# Nanobody design review: a pentatricopeptide repeat target

The target is a pentatricopeptide repeat-containing protein from a flowering plant, or possibly one domain of it: MVKKAGKEEHHLWKKRDSAGSGQKALNLVRIVSGLPNEKEAVYGALDKWTAWEAEFPLIATSKALRILGKRKHWIRVIQVAKWMLSKGQGMTMGTFDILLLAFDMDRRVEEAESLWNMILHTHTRSISKRLFSRMISLYCHHDLPDKIIEVFADMEELGVKPDEDTVRKVAHAFQKLGEEEKQKLVLKKYLTRWKYIHLKGERVRVKRDPWDE

The starting binder is a nanobody (VHH) of 125 residues: QVQLVESGGGSVQAGGSLRLSCAASGSRSKIQIGGWFRQAPGKEREGVAALHSFLDVTYYANSVKGRFTVSLDNAKNTVYLQMNSLKPEDTALYYCAANFQVGFDPNPFKAMAYWGQGTQVTVSA

The predicted pose of the binder on its target:
Amino acid sequence: MVKKAGKEEHHLWKKRDSAGSGQKALNLVRIVSGLPNEKEAVYGALDKWTAWEAEFPLIATSKALRILGKRKHWIRVIQVAKWMLSKGQGMTMGTFDILLLAFDMDRRVEEAESLWNMILHTHTRSISKRLFSRMISLYCHHDLPDKIIEVFADMEELGVKPDEDTVRKVAHAFQKLGEEEKQKLVLKKYLTRWKYIHLKGERVRVKRDPWDE
Amino acid sequence: QVQLVESGGGSVQAGGSLRLSCAASGSRSKIQIGGWFRQAPGKEREGVAALHSFLDVTYYANSVKGRFTVSLDNAKNTVYLQMNSLKPEDTALYYCAANFQVGFDPNPFKAMAYWGQGTQVTVSA
Repeated sequence: MVKKAGKEEHHLWKKRDSAGSGQKALNLVRIVSGLPNEKEAVYGALDKWTAWEAEFPLIATSKALRILGKRKHWIRVIQVAKWMLSKGQGMTMGTFDILLLAFDMDRRVEEAESLWNMILHTHTRSISKRLFSRMISLYCHHDLPDKIIEVFADMEELGVKPDEDTVRKVAHAFQKLGEEEKQKLVLKKYLTRWKYIHLKGERVRVKRDPWDE
Repeated sequence: QVQLVESGGGSVQAGGSLRLSCAASGSRSKIQIGGWFRQAPGKEREGVAALHSFLDVTYYANSVKGRFTVSLDNAKNTVYLQMNSLKPEDTALYYCAANFQVGFDPNPFKAMAYWGQGTQVTVSA
């Protein structure tokens, strides 16, 4: 199914895998933007687009996802990314991140959850902090505080240190669930030395009162 | 304990139709890959039809393309096989297979973890 690089292998060819990838990416974006929102139409056009390539154009396709994401064409991000995955390609944290964002923005929470579970199954020990933050943000956006707690539990078990934004979302989730003691504990565990204040509409980090011992 | 329970097998004349069902019980997770295999006497078990729920792709053995349709009802956590235009060579013991935790392998026939006990389909000339 997927074209293999070995068919046209040459030293110069390998060094130029990214050659013309920007133009190929723009061409892909143009093609999918003009198609009906139907799987057969999109997959058929993308299969045709790749039919003559010696190897799967991963760099061009990844650039196309980034362009579609910047243009907020979430349905097209989902279509292209799912197509990449169906070809055994794009199993990277970067592709997963933009696909989860697209599901978030297109309100496809159940599909985001399915993808997350597949990532957990396949990449358990290599899940980036960014993907954990992405998933917690998604559940926060869709007001699912119990799911935030579940993802955070996995994050802690795997030893992935949360950033401050993530900690505050988790603390807010505990508050929404009426778990005030757990809210205080998570803030204490991760945020004991700093707090934010708002100064002229800008968030500024200031040192916490040193008497708290 | 996860169990896959097949139903819908039986005897039918050539040209007829049957619909197989496979309900998953004992799992709180939804089926992510589901499908059907068959084994005729003296032959090896072969993949018949399968789907990858997330990628929304279906796979069919060449011998059944256009005649069989695999589908999934997420609400009932049940996999179906609609078998139309049945032929005597379709006679076999049909097994449901599924997995609830899968990666990104696009070939669902290789990713099955749970198996049913099988239901007999017999097609007479």

The site is mostly helical. Target residues L85, M91, F96, F103, L115 and M118 form a hydrophobic surface, with K39, K82, S114, N117 and H121 offering polar groups nearby. The binder meets it with H52, F54, L55 and D56 from CDR2 and F104 from CDR3. Numbering runs sequentially along each chain and follows no antibody scheme.

All structures and effects on binding described here are computed, not measured. Each mutant is compared with its parent sequence, the best design up to that point.

## F54K and F104Y

Binder F54 lies against target K82, F103, L115 and M118 and makes a backbone hydrogen bond to K82. Binder F104 rests on target L85, M91, F96, L115, M118 and I119. In silico, the affinity of the F54K/F104Y mutant declines sharply relative to the parent sequence.

No reliable pose emerges, so the new contacts are unknown. Burying a charge or a hydroxyl among nonpolar side chains is probably costly, though either mutation could be responsible.

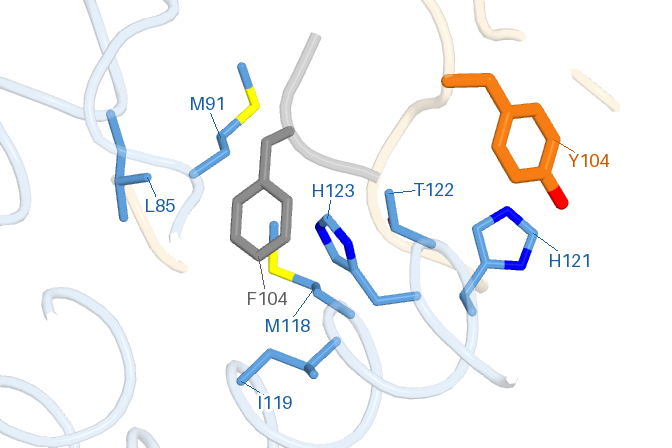
F104Y is overlaid on the parent pose near target L85, M91, M118 and I119, with the old side chain gray, the new one orange and target residues blue. In every panel, a dashed line is a polar contact in that particular model; a bond that most other predictions lack is treated as absent in the text.

## F104W and P106S

F104W enlarges the CDR3 ring on the hydrophobic surface, and P106S replaces a proline that only grazes target S86 and G88. Following these mutations, predicted binding is reduced.

W104 keeps most of the old packing, loses target I119, and gains contact and a hydrogen bond with target T122. S106 still brushes target S86. The larger ring may fit less well, or the loop may miss the stiffness of proline.

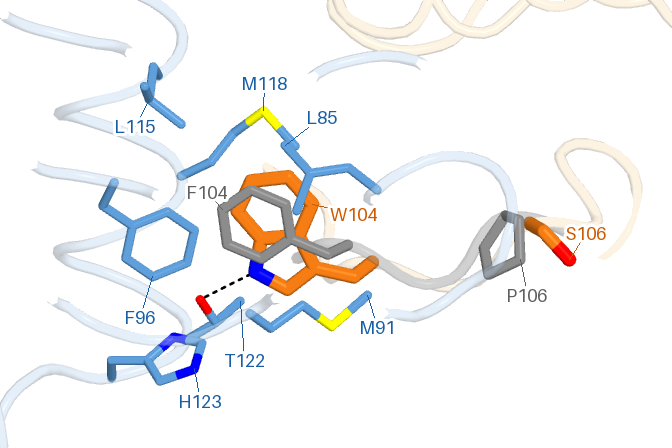
F104W and P106S are shown with target L85, M91, F96, M118 and T122.

## L55Y and D56F

In CDR2, L55 leans on target L85, while D56 meets target K39 through packing, a backbone hydrogen bond and a salt bridge. Computationally, the binder carrying L55Y and D56F binds comparably to the parent sequence, which is retained.

Y55 lies against target L85 and S86 and adds a backbone hydrogen bond to target Y43. F56 loses the salt bridge but keeps the other contacts with K39. Either the salt bridge contributes little or the new contacts offset its loss.

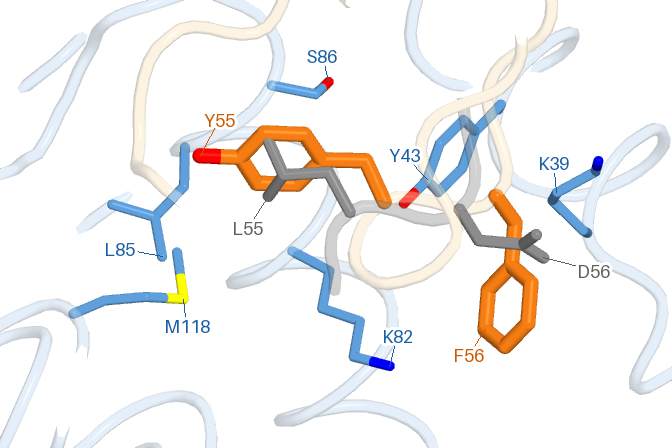
L55Y and D56F are shown with target K39, Y43, L85 and S86.

## F54Y and V102Y

F54Y adds a hydroxyl to the CDR2 ring beside target F103 and L115. V102Y enlarges a CDR3 residue in faint contact with target M118 and H121. The pair is predicted to be strongly destabilizing for binding.

The mutant cannot be placed on the target with confidence. Crowding is a plausible cause, since both positions adjoin target M118 and both side chains grow.

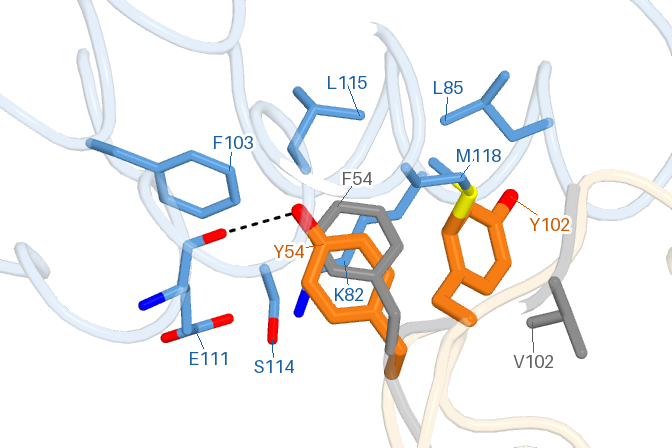
F54Y and V102Y are shown with target K82, F103, L115 and M118.

## F54Y and F104M

Here F54Y is paired with F104M, changing both binder rings that contact target L115 and M118. With these mutations, the modelled affinity falls.

Y54 keeps target K82 and F103 but trades L115 and M118 for E111 and S114, hydrogen bonding to the E111 backbone. M104 holds target L85, M91 and M118 but loses F96, L115 and I119. Thinner hydrophobic packing is the likely reason. Because a pose survives here, F54Y alone probably does not explain the larger loss seen with V102Y.

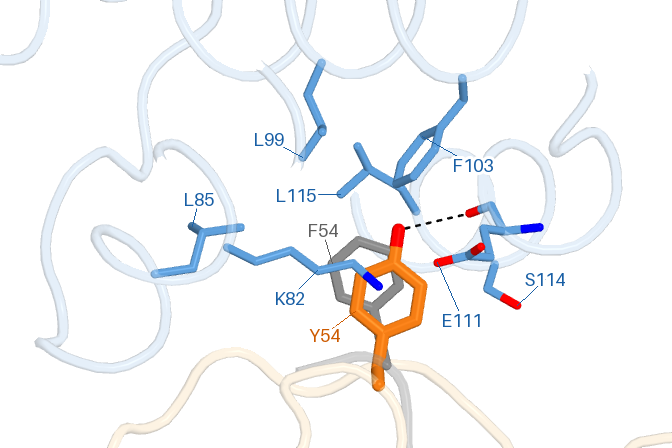
F54Y is shown with target K82, F103, E111 and S114.

## F54P and D56E

F54P removes the ring that meets target F103, L115 and M118, and D56E lengthens the acid paired with target K39. With both, the binder is expected to bind far less tightly.

The bound arrangement is uncertain. Glutamate preserves the charge, so proline is the likelier cause: it offers less packing surface and constrains a backbone that hydrogen bonds to target K82 in the parent.

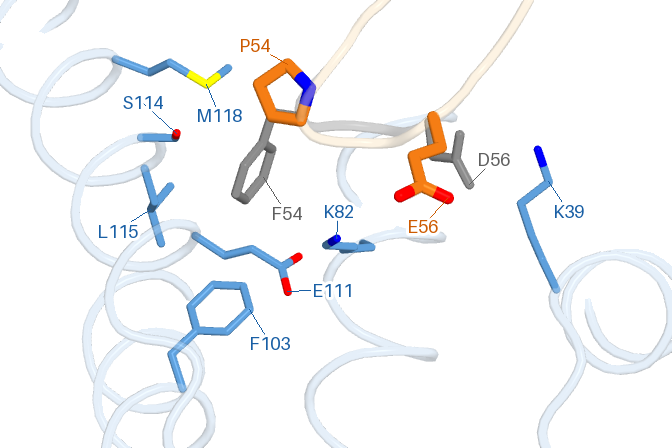
F54P and D56E are overlaid on the parent pose near target K39, K82, F103 and L115.

## V102E and F104Y

Within CDR3, V102E puts an acid where valine skims target M118 and H121, and F104Y adds a hydroxyl to the ring on target L85, M91 and F96. In silico, affinity drops far below that of the parent sequence.

There is no dependable pose to inspect. Both mutations bring polar groups toward a nonpolar surface, where shedding water is probably unfavorable. F104Y has now appeared in two large losses, though never alone.

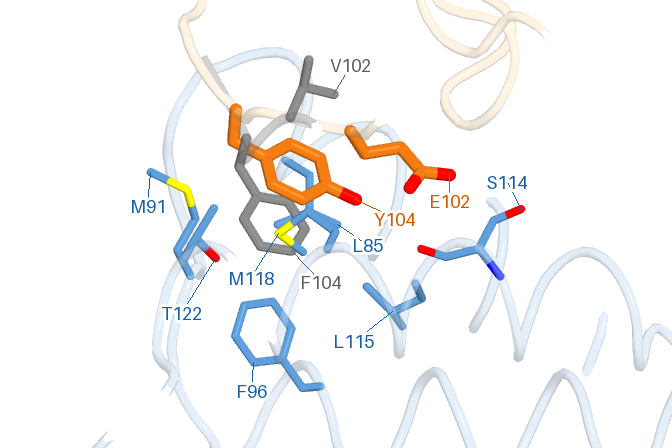
F104Y and V102E are shown with target L85, M91, F96 and M118.

## L55W and Q101Y

Binder L55 rests on target L85, and Q101 in CDR3 just reaches target H121. Following L55W and Q101Y, computed binding is greatly reduced.

The prediction settles on no clear complex. Position 55 has accepted tyrosine, so an aromatic ring as such is unlikely to be the problem. The bulkier indole may not fit, or Y101 may disturb CDR3.

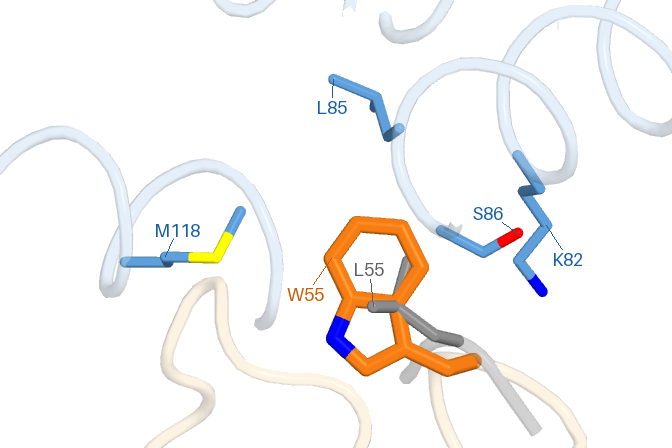
L55W is shown with target K82, L85, S86 and M118.

## F54R and D56N

F54R puts a cation in place of the ring against target K82 and F103, while D56N neutralizes the partner of target K39. Computationally, this mutant binds much less favorably than the parent sequence.

Its position on the target is unresolved. A reasonable inference is that CDR2 loses hydrophobic packing while becoming more positive beside the target's lysines.

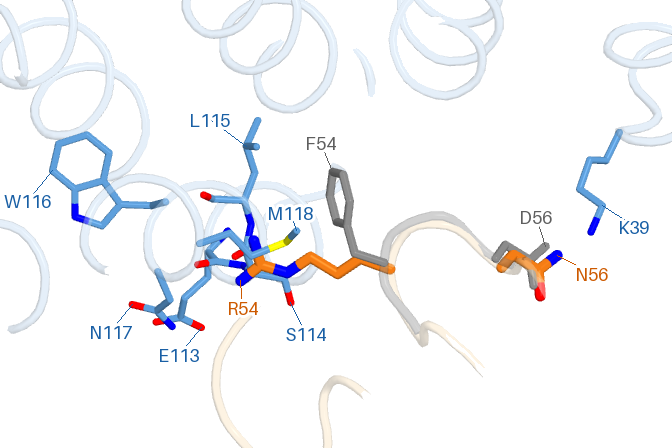
F54R and D56N are overlaid on the parent pose near target K39, S114, L115 and M118.

## F54I and D56S

F54I swaps the ring on target K82, F103, L115 and M118 for a branched aliphatic group, and D56S shortens the residue facing target K39. The predicted effect is destabilizing for binding.

I54 touches only target S114 and M118 and loses the backbone hydrogen bond to K82. S56 keeps its backbone bond to target K39 and gains a hydrogen bond to K82, but has no salt bridge. Hydrophobicity alone seems insufficient at position 54, although D56S may share in the loss.

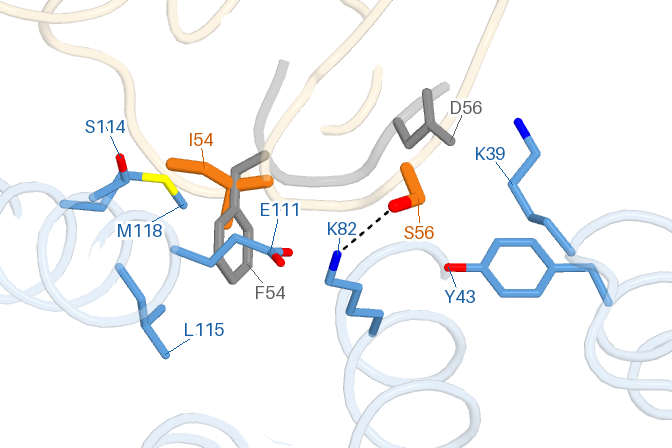
F54I and D56S are shown with target K39, K82, S114 and M118.

## Q32D and L55R

Binder Q32 in CDR1 lightly contacts target S114 and M118, and binder L55 sits against target L85. With Q32D and L55R, the predicted affinity falls steeply.

No trustworthy pose is found. Arginine may be repelled near target K82, and aspartate may be poorly solvated near target M118, but their effects cannot be separated.

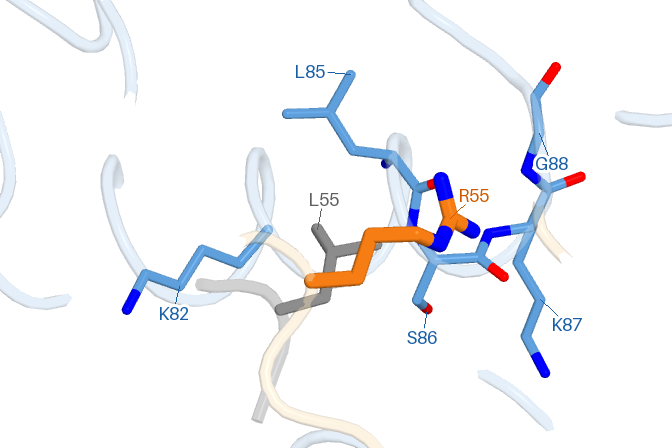
L55R is overlaid on the parent pose near target K82, L85, S86 and K87.

## D56A and V57I

D56A removes the carboxylate that pairs with target K39, and V57I extends a CDR2 neighbor that scarcely meets the same lysine. With these mutations, the binder is expected to bind about as tightly, and the starting design remains the parent sequence.

A56 keeps the packing and backbone hydrogen bond with K39, while I57 settles against target S86. As with D56F, the salt bridge appears dispensable, at least when a neighbor gains contact.

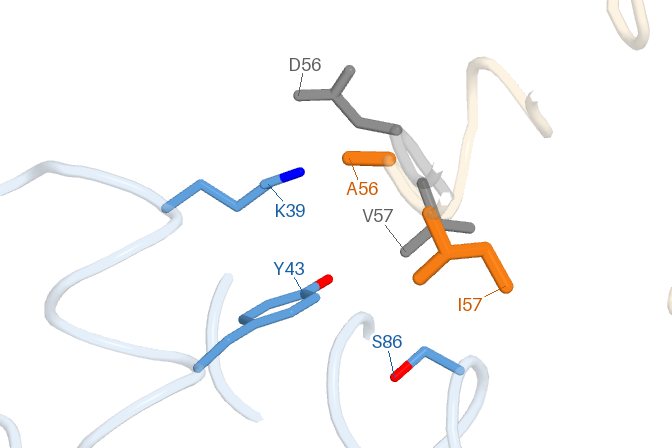
D56A and V57I are shown with target K39, Y43 and S86.

## Q101L and G103R

In CDR3, Q101 has only marginal contact with target H121, as does G103 with target M118, H121 and T122. In silico, the affinity of the Q101L/G103R mutant improves over the parent sequence, and both mutations are carried forward.

L101 packs against target N117 and H121, and binder Q32 gains a hydrogen bond to target S114. Binder R103 has no lasting target contact. The added leucine packing is the simplest explanation, but replacing a flexible glycine could also help shape the loop.

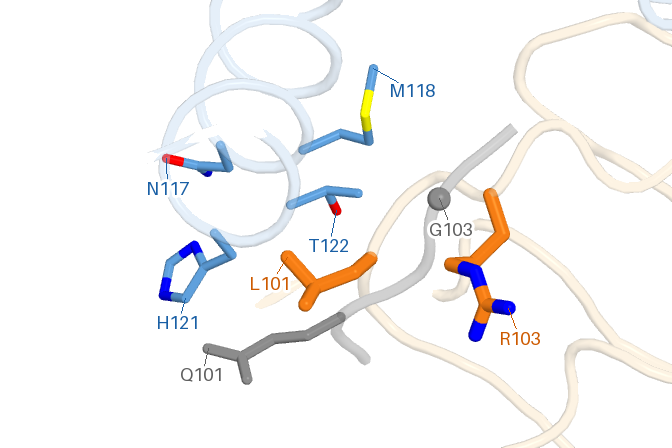
Q101L and G103R are shown with target N117, M118, H121 and T122.

## H52N and P108L

Binder H52 touches target M118 in the starting design, but in the current parent neither it nor P108 in CDR3 consistently contacts the target. Following H52N and P108L, predicted binding is enhanced, and this mutant becomes the parent sequence.

Neither new residue engages the target steadily, and binder F104 loses its packing with target L115. The contacts do not explain the gain; an effect on loop conformation is possible.

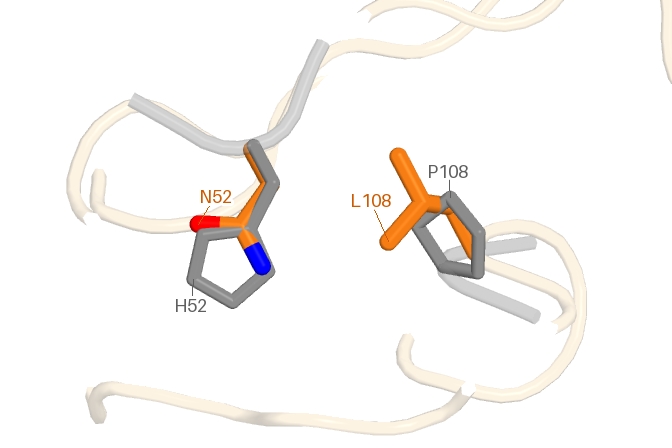
H52N and P108L are shown with no target residue close enough to draw.

## L55Q and D56W

Binder L55 now lies against target K82, L85 and S86, and D56 holds target K39 by a backbone hydrogen bond and a salt bridge. Computationally, the binder carrying L55Q and D56W binds far less favorably than the parent sequence, so neither mutation is kept.

The pose is too uncertain to assign contacts. Glutamine may weaken packing on target L85, or tryptophan may be too large for a position that accepts phenylalanine.

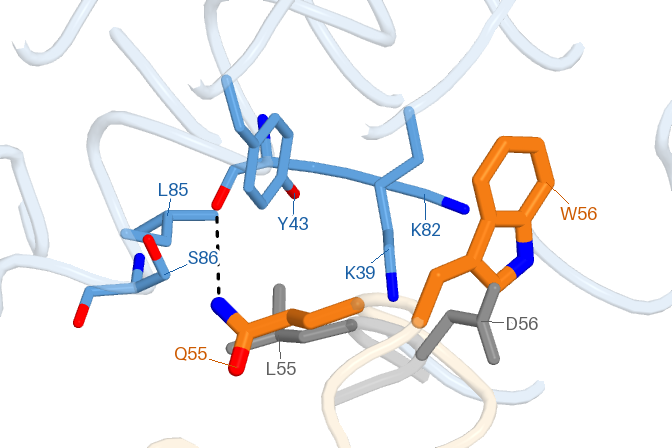
L55Q and D56W are shown with target K39, K82, L85 and S86.

## The design with H52N, Q101L, G103R and P108L

The best design overall carries these four mutations: QVQLVESGGGSVQAGGSLRLSCAASGSRSKIQIGGWFRQAPGKEREGVAALNSFLDVTYYANSVKGRFTVSLDNAKNTVYLQMNSLKPEDTALYYCAANFLVRFDPNLFKAMAYWGQGTQVTVSA

It is predicted to bind far better than the starting design, and its interface is modelled with confidence.

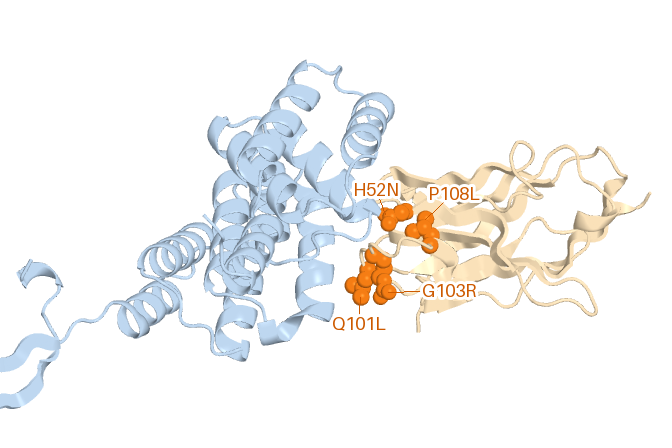
The whole final complex shows the target in pale blue and the binder in pale orange, with H52N, Q101L, G103R and P108L as orange spheres.

## What this target wants from a binder

The predictions favor phenylalanine at binder positions 54 and 104. In the final complex, F54 packs against target K82, L99, F103, E111 and L115 and keeps its backbone hydrogen bond to K82, while F104 covers target L85, M91, F96 and M118. Every mutant that replaces either ring has weaker predicted binding, although each carries two mutations.

Around these rings, the predictions favor moderately sized nonpolar side chains: L55 on target K82, L85 and S86, L101 on target N117 and H121, and V102 on target S114 and M118. Tyrosine is tolerated at 55 alongside D56F. Binder Q32 supplies a neutral hydrogen bonding partner for target S114. Position 56 accepts aspartate, alanine or phenylalanine, all of which keep the backbone hydrogen bond to target K39. Binder N52, R103 and L108 are worth retaining as parts of favorable pairs, though their individual roles are unknown.

The predictions argue against charged or polar replacements at binder positions 54, 55 and 102, added hydroxyls on the two central rings, and proline or isoleucine at 54. They also disfavor the mutants with tryptophan at 55, 56 or 104. Both predicted gains come from changes around the hydrophobic center that leave F54, L55 and F104 in place.